# Nanobody variants against a Bacillaceae sporulation protein

A site built mostly from β-strands poses a mixed chemical problem. Backbone groups and polar side chains need hydrogen-bond partners to replace the water they lose, while neighboring hydrophobic side chains need a complementary shape. Here a nanobody faces such a site on a sporulation protein from Bacillaceae.

Target sequence: MLLRKTMSLLGIGSAKIDLILEKRTYAPGEKVSGYFLLKGGTVDQTIKHIHCDLVMVDDEKEQETVVDTTTILSSRKIQSNEEDQLSFSFTIPEDSERSRKNLYYYFKSKLVFHEGMESKDHDIIYLKSNL

Starting nanobody: EVQLLESGGGEVQPGGSLRLSCAASGFTDSNSIMSWYRQAPGKQREWVSTILSLGIANYAESVKGRFTISRDNAKNTLYLQMSSLRAEDTAVYYCAKLGDEGSSSPVITALDYWGQGTLVTVKP

This is the structural model for those sequences.
């Protein structure tokens, strides 16, 4: 299984977002902690919010389902080429299905700016039992 | 209440090294996220480095390869080992704890806690 980050394809000149997590395997009910690494683009932008969905992917049914969502509010201004970060926290719903060969999860993150542009990131995770 | 106290700043020659410390108290969350920021005279605050509780770290491009962030969770202490110091590294360095307000909420407001800073001066 390859773990990889997918950088958003939106706006080459916009700020970029990358979700940094300590691990990629969690249990239902577990709190996921990490942070968003921000890199300013070619212009100054003002953050409106970061919208983060936990998405379940069922390859057998060819379906994606948003399991839960969190929104991180910020009014931070990111200057061109400035580097910064924002905290991330997300609690996995206790009734979430465990991952299996054809069922996995990812965080879909969207950084939205007041200037109307956005940046996206996807981070695959797996849900297993609490031991 | 969260309290952060930086130490280890001082004057150093170019190419020299310093180790900054940040004594932290007022929280016991093993998931804490800690960072270093700096602010040079007349400039905006600049992110330097962040470390997660299990040791995963990231660095601003300007310091990558020269600075190392680390933490001692037993002592609740954050460190920044700085080497190959340059004049542009002159700044007040701040320890920060990133907020984790509302971890069970659909909306999280990013809140940070800051120390008072420690001055690092790299002589011309």
């Amino acid at each position: 299984m390859l773990l990889r980050k997918t950088m958003s394809l939106l706006g080459i000149g916009s700020a970029k977002i990358d979700l940094i997590l300590e691990k990629r395997t969690y249990a239902p009910g577990e709190k996921v902690s990490g942070y968003f690494l921000l890199k300013g683009g070619t212009v100054d932008q003002t953050i409106k919010h970061i919208h983060c969905d936990l998405v379940m992917v069922d390859d057998e049914k060819e379906q994606e389902t948003v399991v839960d969502t969190t929104t991180i509010l910020s009014s931070r201004k990111i200057q061109s080429n400035e580097e910064d970060q924002l905290s991330f926290s997300f609690t996995i719903p206790e009734d979430s299905e465990r991952s299996r060969k054809n069922l996995y999860y990812y965080f879909k993150s969207k950084l939205v700016f007041h200037e109307g542009m956005e940046s996206k990131d996807h981070d695959i995770i797996y849900l297993k039992s609490n031991l | 209440e969260v309290q952060l106290l930086e130490s280890g700043g001082g004057e150093v020659q170019p190419g020299g090294s310093l180790r900054l410390s940040c004594a932290a108290s007022g929280f016991t969350d093993s998931n804490s996220i800690m960072s270093w920021y700096r602010q040079a005279p007349g400039k905006q605050r600049e992110w330097v480095s962040t470390i997660l509780s299990l040791g995963i770290a990231n660095y601003a491009e300007s310091v990558k390869g020269r600075f190392t962030i680390s933490r001692d969770n037993a002592k609740n202490t954050l460190y920044l080992q700085m080497s190959s110091l340059r004049a542009e590294d002159t700044a007040v360095y701040y320890c920060a704890k990133l907020g984790d307000e509302g971890s069970s909420s659909p909306v999280i407001t990013a809140l940070d806690y800051w120390g008072q800073g420690t001055l690092v001066t790299v002589k011309p």

Every structure is modeled, and every verdict on binding is a prediction from that model, not a measurement. Numbering runs sequentially along each chain and follows no antibody scheme. All mutations are in the nanobody, and each trial is compared with the parent sequence, the best design so far.

Trial 1. The mutations are I to F at position 33 in CDR1 and P to D at position 106 in CDR3. I33 rests against target G34, and the P106 backbone hydrogen-bonds to target T70 and T71. Predicted affinity is far lower. No reliable complex emerges, so crowding by the ring and a poorly placed charge both remain possible causes.

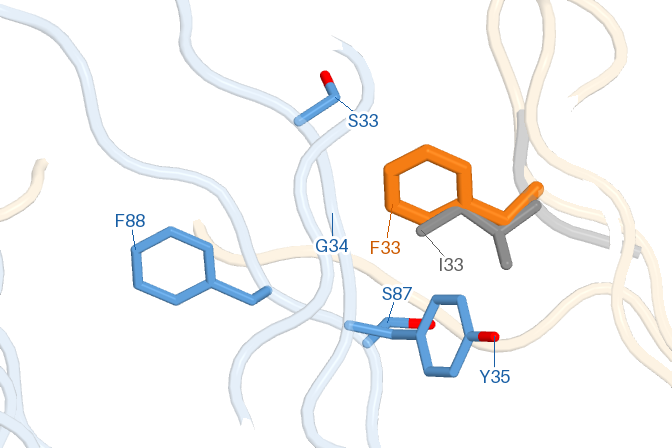
I to F at position 33 near target S33, G34 and Y35, with the old side chain gray, the new one orange and target residues blue. Throughout, dashed lines are the polar contacts of just the one model drawn; only those that persist from model to model count as bonds in the text.

Trial 2. S to R at position 35 accompanies N to G at position 58. S35 hydrogen-bonds to target Q85, while N58, in CDR2, bonds to and lies against target Y35. The variant ranks far lower and cannot be placed with confidence. Arginine may be too long for the serine's niche, and glycine offers no side-chain contact.

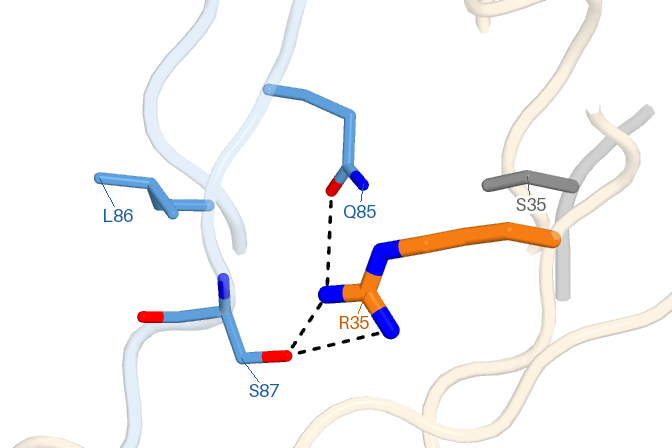
S to R at position 35, with target Q85, L86 and S87.

Trial 3. L to F at position 52 joins P to F at position 106. L52, in CDR2, touches target E22 and Y35, and P106 makes backbone bonds to target T70 and T71. Predicted affinity is higher, and both mutations enter the parent sequence. F52 keeps the leucine's partners and adds target I20, L21 and G34. F106 settles among target C52, D53, D68, T69, T70, F88, F90 and F107. Burying these rings plausibly outweighs the lost bonds from nanobody S53 to target E22, although neither mutation is tested alone.

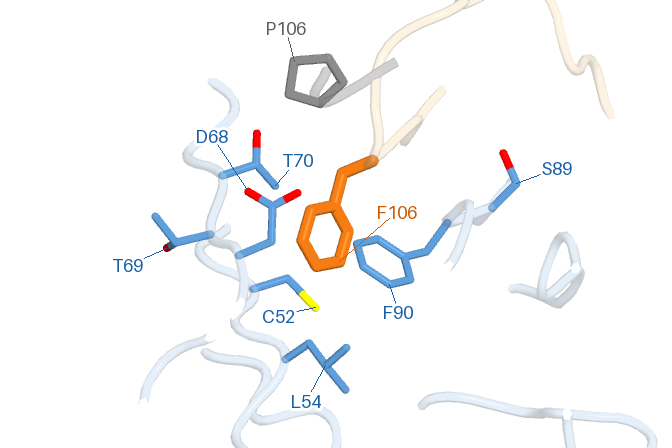
P to F at position 106 among target C52, D68, T70 and F90, with the old binder laid onto the new pose.

Trial 4. L to G at position 54 and I to G at position 56 alter CDR2. Both original side chains lean on target E22, which also bonds to the L54 backbone. The pair is predicted to destabilize the complex greatly. G54 only grazes E22, and G56 has no lasting contact. Lost packing and a more flexible loop are likely reasons.

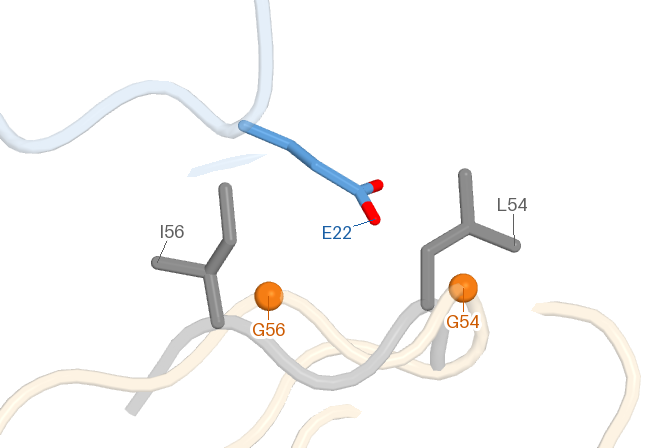
L to G at position 54 and I to G at position 56, beside target E22.

Trial 5. D to S at position 100 replaces a CDR3 aspartate that forms a salt bridge with target K31. Predicted affinity is essentially unchanged, and the parent sequence stays. S100 finds no steady partner, suggesting that this bridge contributes little overall, as is common for charge pairs exposed to water.

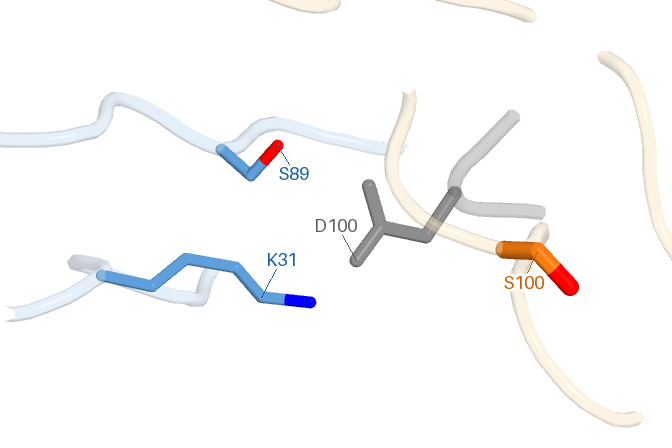
D to S at position 100, with target K31 and S89.

Trial 6. I to L at position 33 comes with D to I at position 100. I33 sits against target S33 and G34, and D100 pairs with target K31. This design ranks lower. L33 now touches target G34 and Y35, and I100 lies along target S87, F88 and S89, while nanobody L98 loses its contact with S87. These exchanges do not clearly explain the decline.

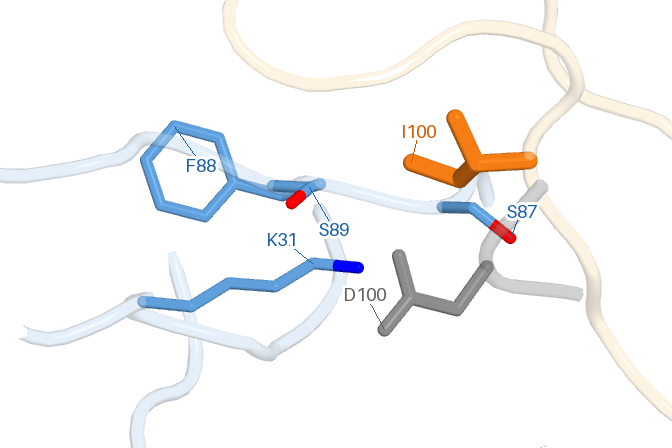
D to I at position 100, with target K31, S87, F88 and S89.

Trial 7. The mutations are I to V at position 33 and I to V at position 108. I33 covers target S33 and G34, while I108, in CDR3, nestles among target F36, I72, L86 and F88. Predicted affinity is much lower, with no dependable binding geometry. Each valine is just one carbon smaller, so at least one site may require a very close fit.

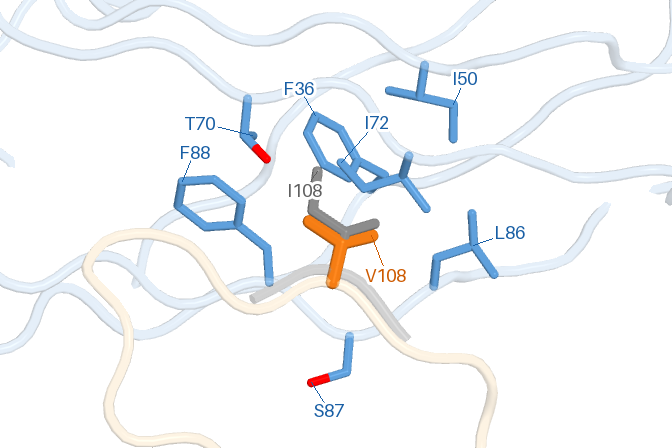
I to V at position 108 among target F36, I72, L86 and F88.

Trial 8. S to G at position 35 is paired with G to R at position 55. S35 bonds to target Q85, and G55 in CDR2 only brushes target E22. The variant ranks far below the parent sequence, and its placement is uncertain. Losing the hydroxyl could be responsible, as could replacing a glycine that may help the loop turn.

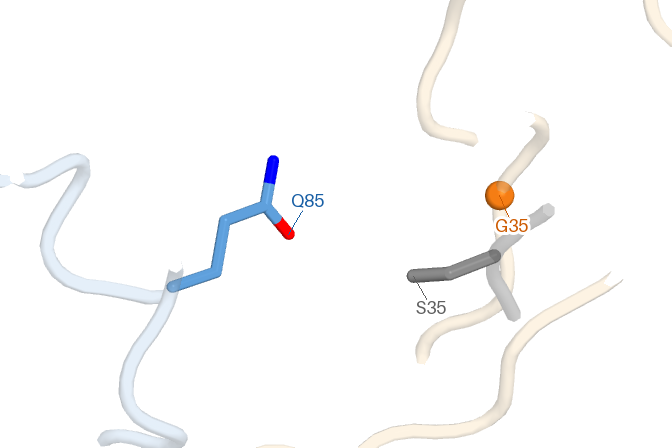
S to G at position 35, beside target Q85.

Trial 9. T to N at position 50 changes a CDR2 residue that rests on target Y35 and hydrogen-bonds to target Q85. This mutation alone is predicted to destabilize the complex severely, and no convincing arrangement is found. Asparagine can also hydrogen-bond, so threonine's compact pairing of a methyl and a hydroxyl probably matters more than polarity alone.

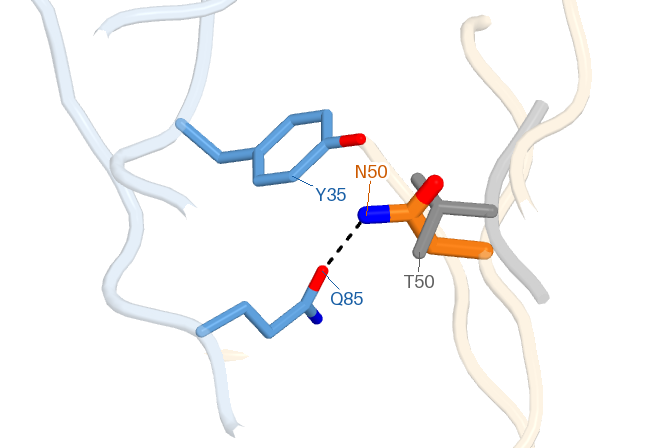
T to N at position 50, with target Y35 and Q85.

Trial 10. T to G at position 50 is combined with F to L at position 106. T50 engages target Y35 and Q85, and F106 occupies the pocket containing target F88, F90 and F107. Predicted affinity is far lower. There is no trustworthy structure to inspect, but both mutations remove interface atoms, and either could account for the drop.

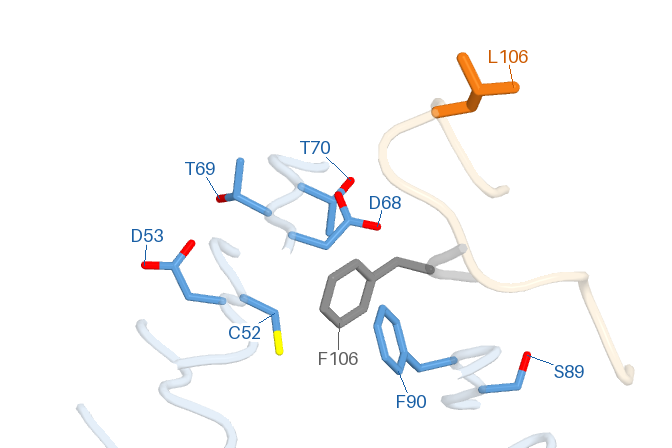
F to L at position 106 near target C52, T70 and F90, with the variant laid onto the earlier pose.

Trial 11. L to P at position 111 affects a CDR3 residue that scarcely reaches target Q85. The variant ranks higher and becomes the parent sequence. Proline's contact is equally faint, so direct interactions do not explain the gain. Its ring may restrain the loop in a shape suited to binding.

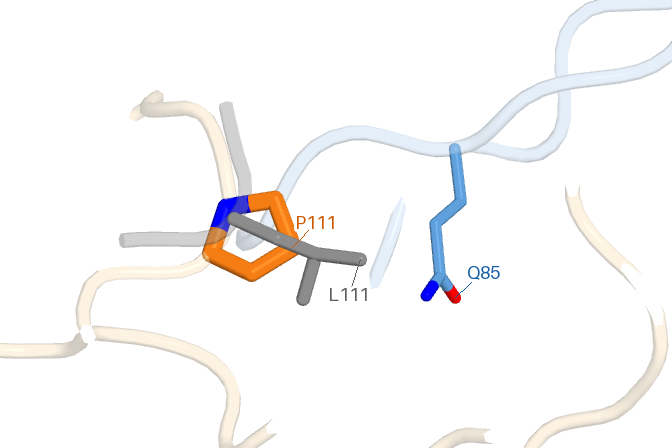
L to P at position 111, near target Q85.

Trial 12. L to F at position 54 replaces the leucine that meets target E22 through both side chain and backbone. The ranking hardly moves, and leucine is retained. F54 still lies against E22, though without the backbone bond. The position seems to tolerate a larger hydrophobic group without rewarding it.

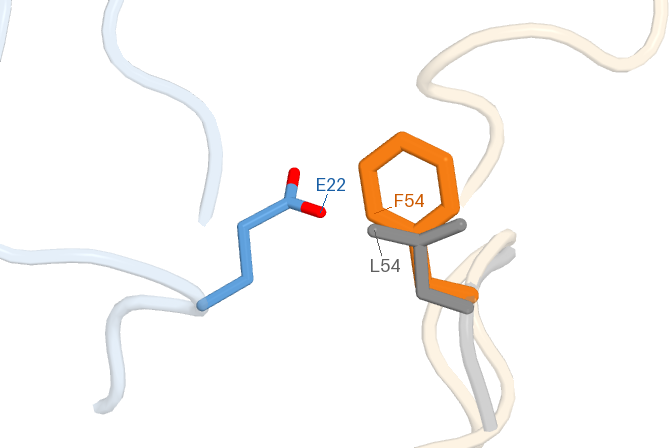
L to F at position 54, beside target E22.

Trial 13. G to T at position 99 accompanies D to S at position 100. The G99 backbone bonds to target S87, and D100 forms its salt bridge with target K31. Together they are predicted to stabilize the complex, and both are carried forward. T99 keeps the S87 bond, the S100 backbone bonds to target K31 and S89, and nanobody T109 gains a backbone bond to S87. Since S100 alone is neutral in an earlier parent sequence, T99 or the combination may seat the loop better.

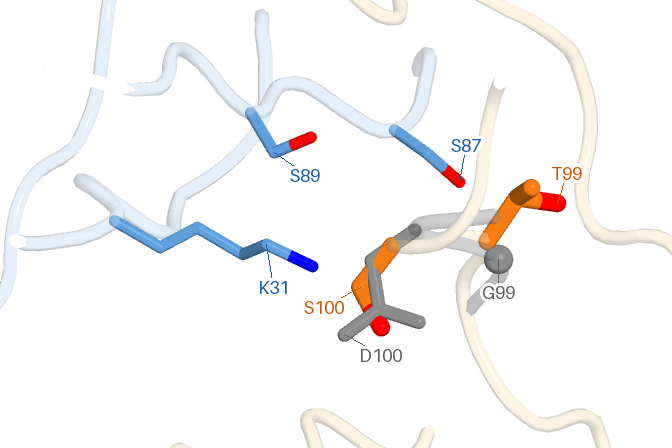
G to T at position 99 and D to S at position 100, with target K31, S87 and S89.

Trial 14. F to R at position 52 joins T to N at position 99. F52 spans target I20, L21, E22, G34 and Y35, and the T99 backbone bonds to target S87. Predicted affinity is much lower, and the model settles on no credible complex. Arginine may suit this largely nonpolar patch poorly despite the nearby glutamate, but N99 could also contribute.

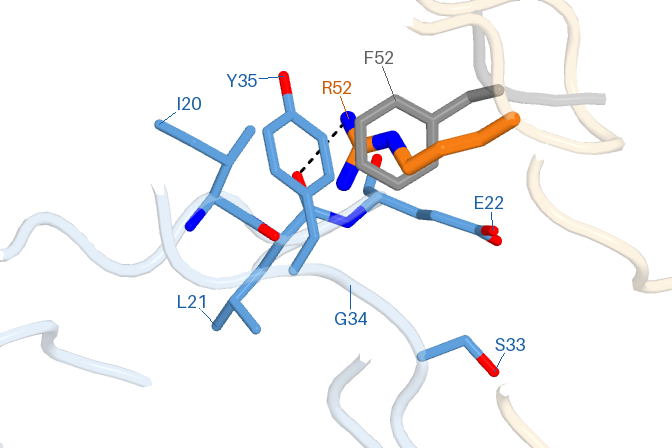
F to R at position 52 among target I20, L21, E22 and Y35.

Trial 15. S to T at position 35 comes with E to L at position 101. S35 bonds to target Q85, while E101 in CDR3 forms a salt bridge with target K31. The result ranks lower. T35 preserves its bond, but L101 hardly reaches K31, and backbone bonds from nanobody S100 to target S89 and nanobody T109 to target S87 disappear. The missing charge or the added methyl may disturb the fit.

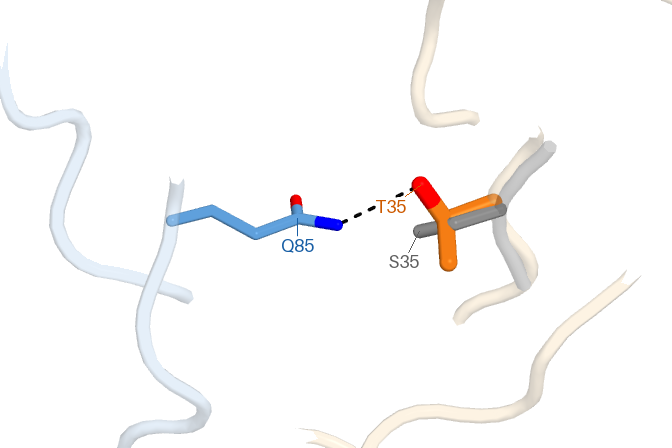
S to T at position 35, beside target Q85.

Trial 16. The mutations are V to S at position 107 and P to H at position 111. V107 pairs backbone to backbone with target S89, and P111 now skims target S87. Strong destabilization of the complex is predicted. S107 keeps the pairing and H111 bonds to target Q85, but nanobody Y37 loses its packing against Q85, and S100 its bond to target K31. Valine's preference for strands and proline's rigidity may help shape CDR3.

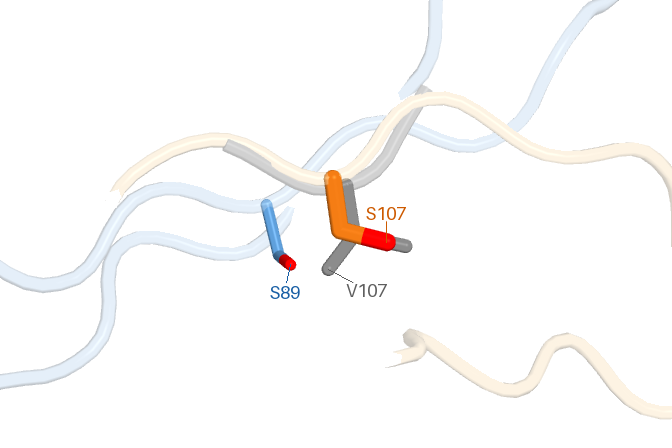
V to S at position 107, beside target S89.

Trial 17. S to K at position 100 is paired with F to Y at position 106. The S100 backbone bonds to target K31 and S89, and F106 fills the aromatic pocket. This variant ranks far lower. K100 retains only the K31 bond. Y106 bonds to the backbone of target C52 and L54 but loses target D53 and F107, while nanobody T99, S105 and T109 each lose a hydrogen bond. Accommodating the hydroxyl or the lysine may pull the loop out of alignment.

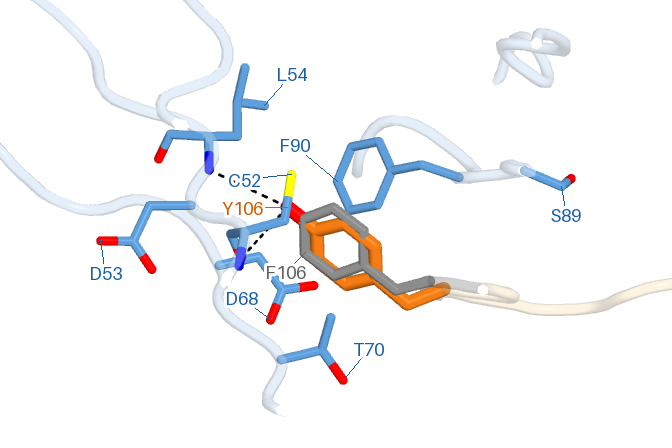
F to Y at position 106 among target C52, D53, L54 and F90.

Trial 18. I to Q at position 108 accompanies P to L at position 111. I108 contacts target F36, I72, L86 and F88, whereas P111 lightly touches target S87. Predicted affinity is far lower. L111 remains peripheral, but the nanobody shifts: Q108 leaves target F36, L86 and F88 and hydrogen-bonds to target T70, T71, L73 and S89. A polar amide probably suits the hydrophobic cluster poorly, and giving up the proline favored in trial 11 may add to the cost.

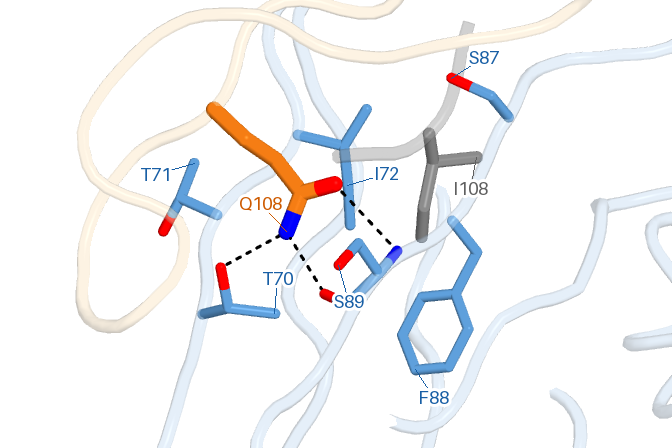
I to Q at position 108 near target T70, T71, I72 and S89, with the old binder laid onto the new pose.

The best design is the parent sequence established in trial 13. It carries F52, T99, S100, F106 and P111, has a confidently modeled interface, and ranks far higher than the start.

Final nanobody: EVQLLESGGGEVQPGGSLRLSCAASGFTDSNSIMSWYRQAPGKQREWVSTIFSLGIANYAESVKGRFTISRDNAKNTLYLQMSSLRAEDTAVYYCAKLTSEGSSSFVITAPDYWGQGTLVTVKP

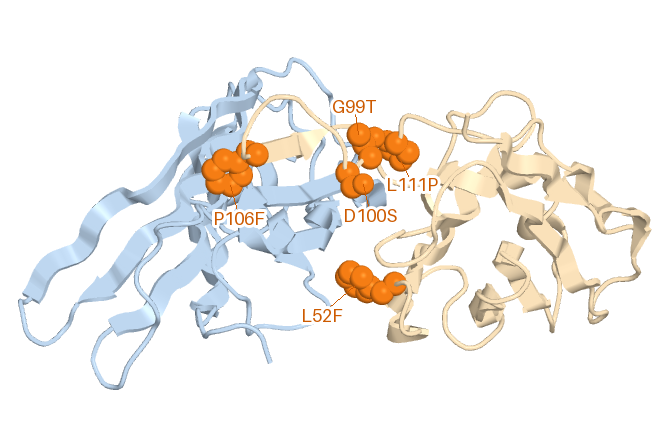
The whole final complex, with the target pale blue, the nanobody pale orange and side chains that differ from the start as orange spheres.

The predictions favor a binder with well-fitted hydrophobic anchors: phenylalanine at 52 against target I20, L21 and Y35, phenylalanine at 106 beside target F88, F90 and F107, and isoleucine at 108 against target F36, I72 and L86. They also favor keeping isoleucine at 33, hydrophobic side chains at 54 and 56 over target E22, and the small hydroxyl residues S35 and T50 facing target Q85. In CDR3, the preferred arrangement has backbone bonds along target S87, S89 and T91, together with T99, S100, proline at 111, and E101 near target K31.

The changes to avoid, on these predictions, are shrinking the anchors, making them polar, and crowding or stripping the residues around target Q85. New hydrogen bonds alone do not ensure higher predicted affinity. Most of these preferences rest on paired mutations, so the most direct evidence is for T50 and P111.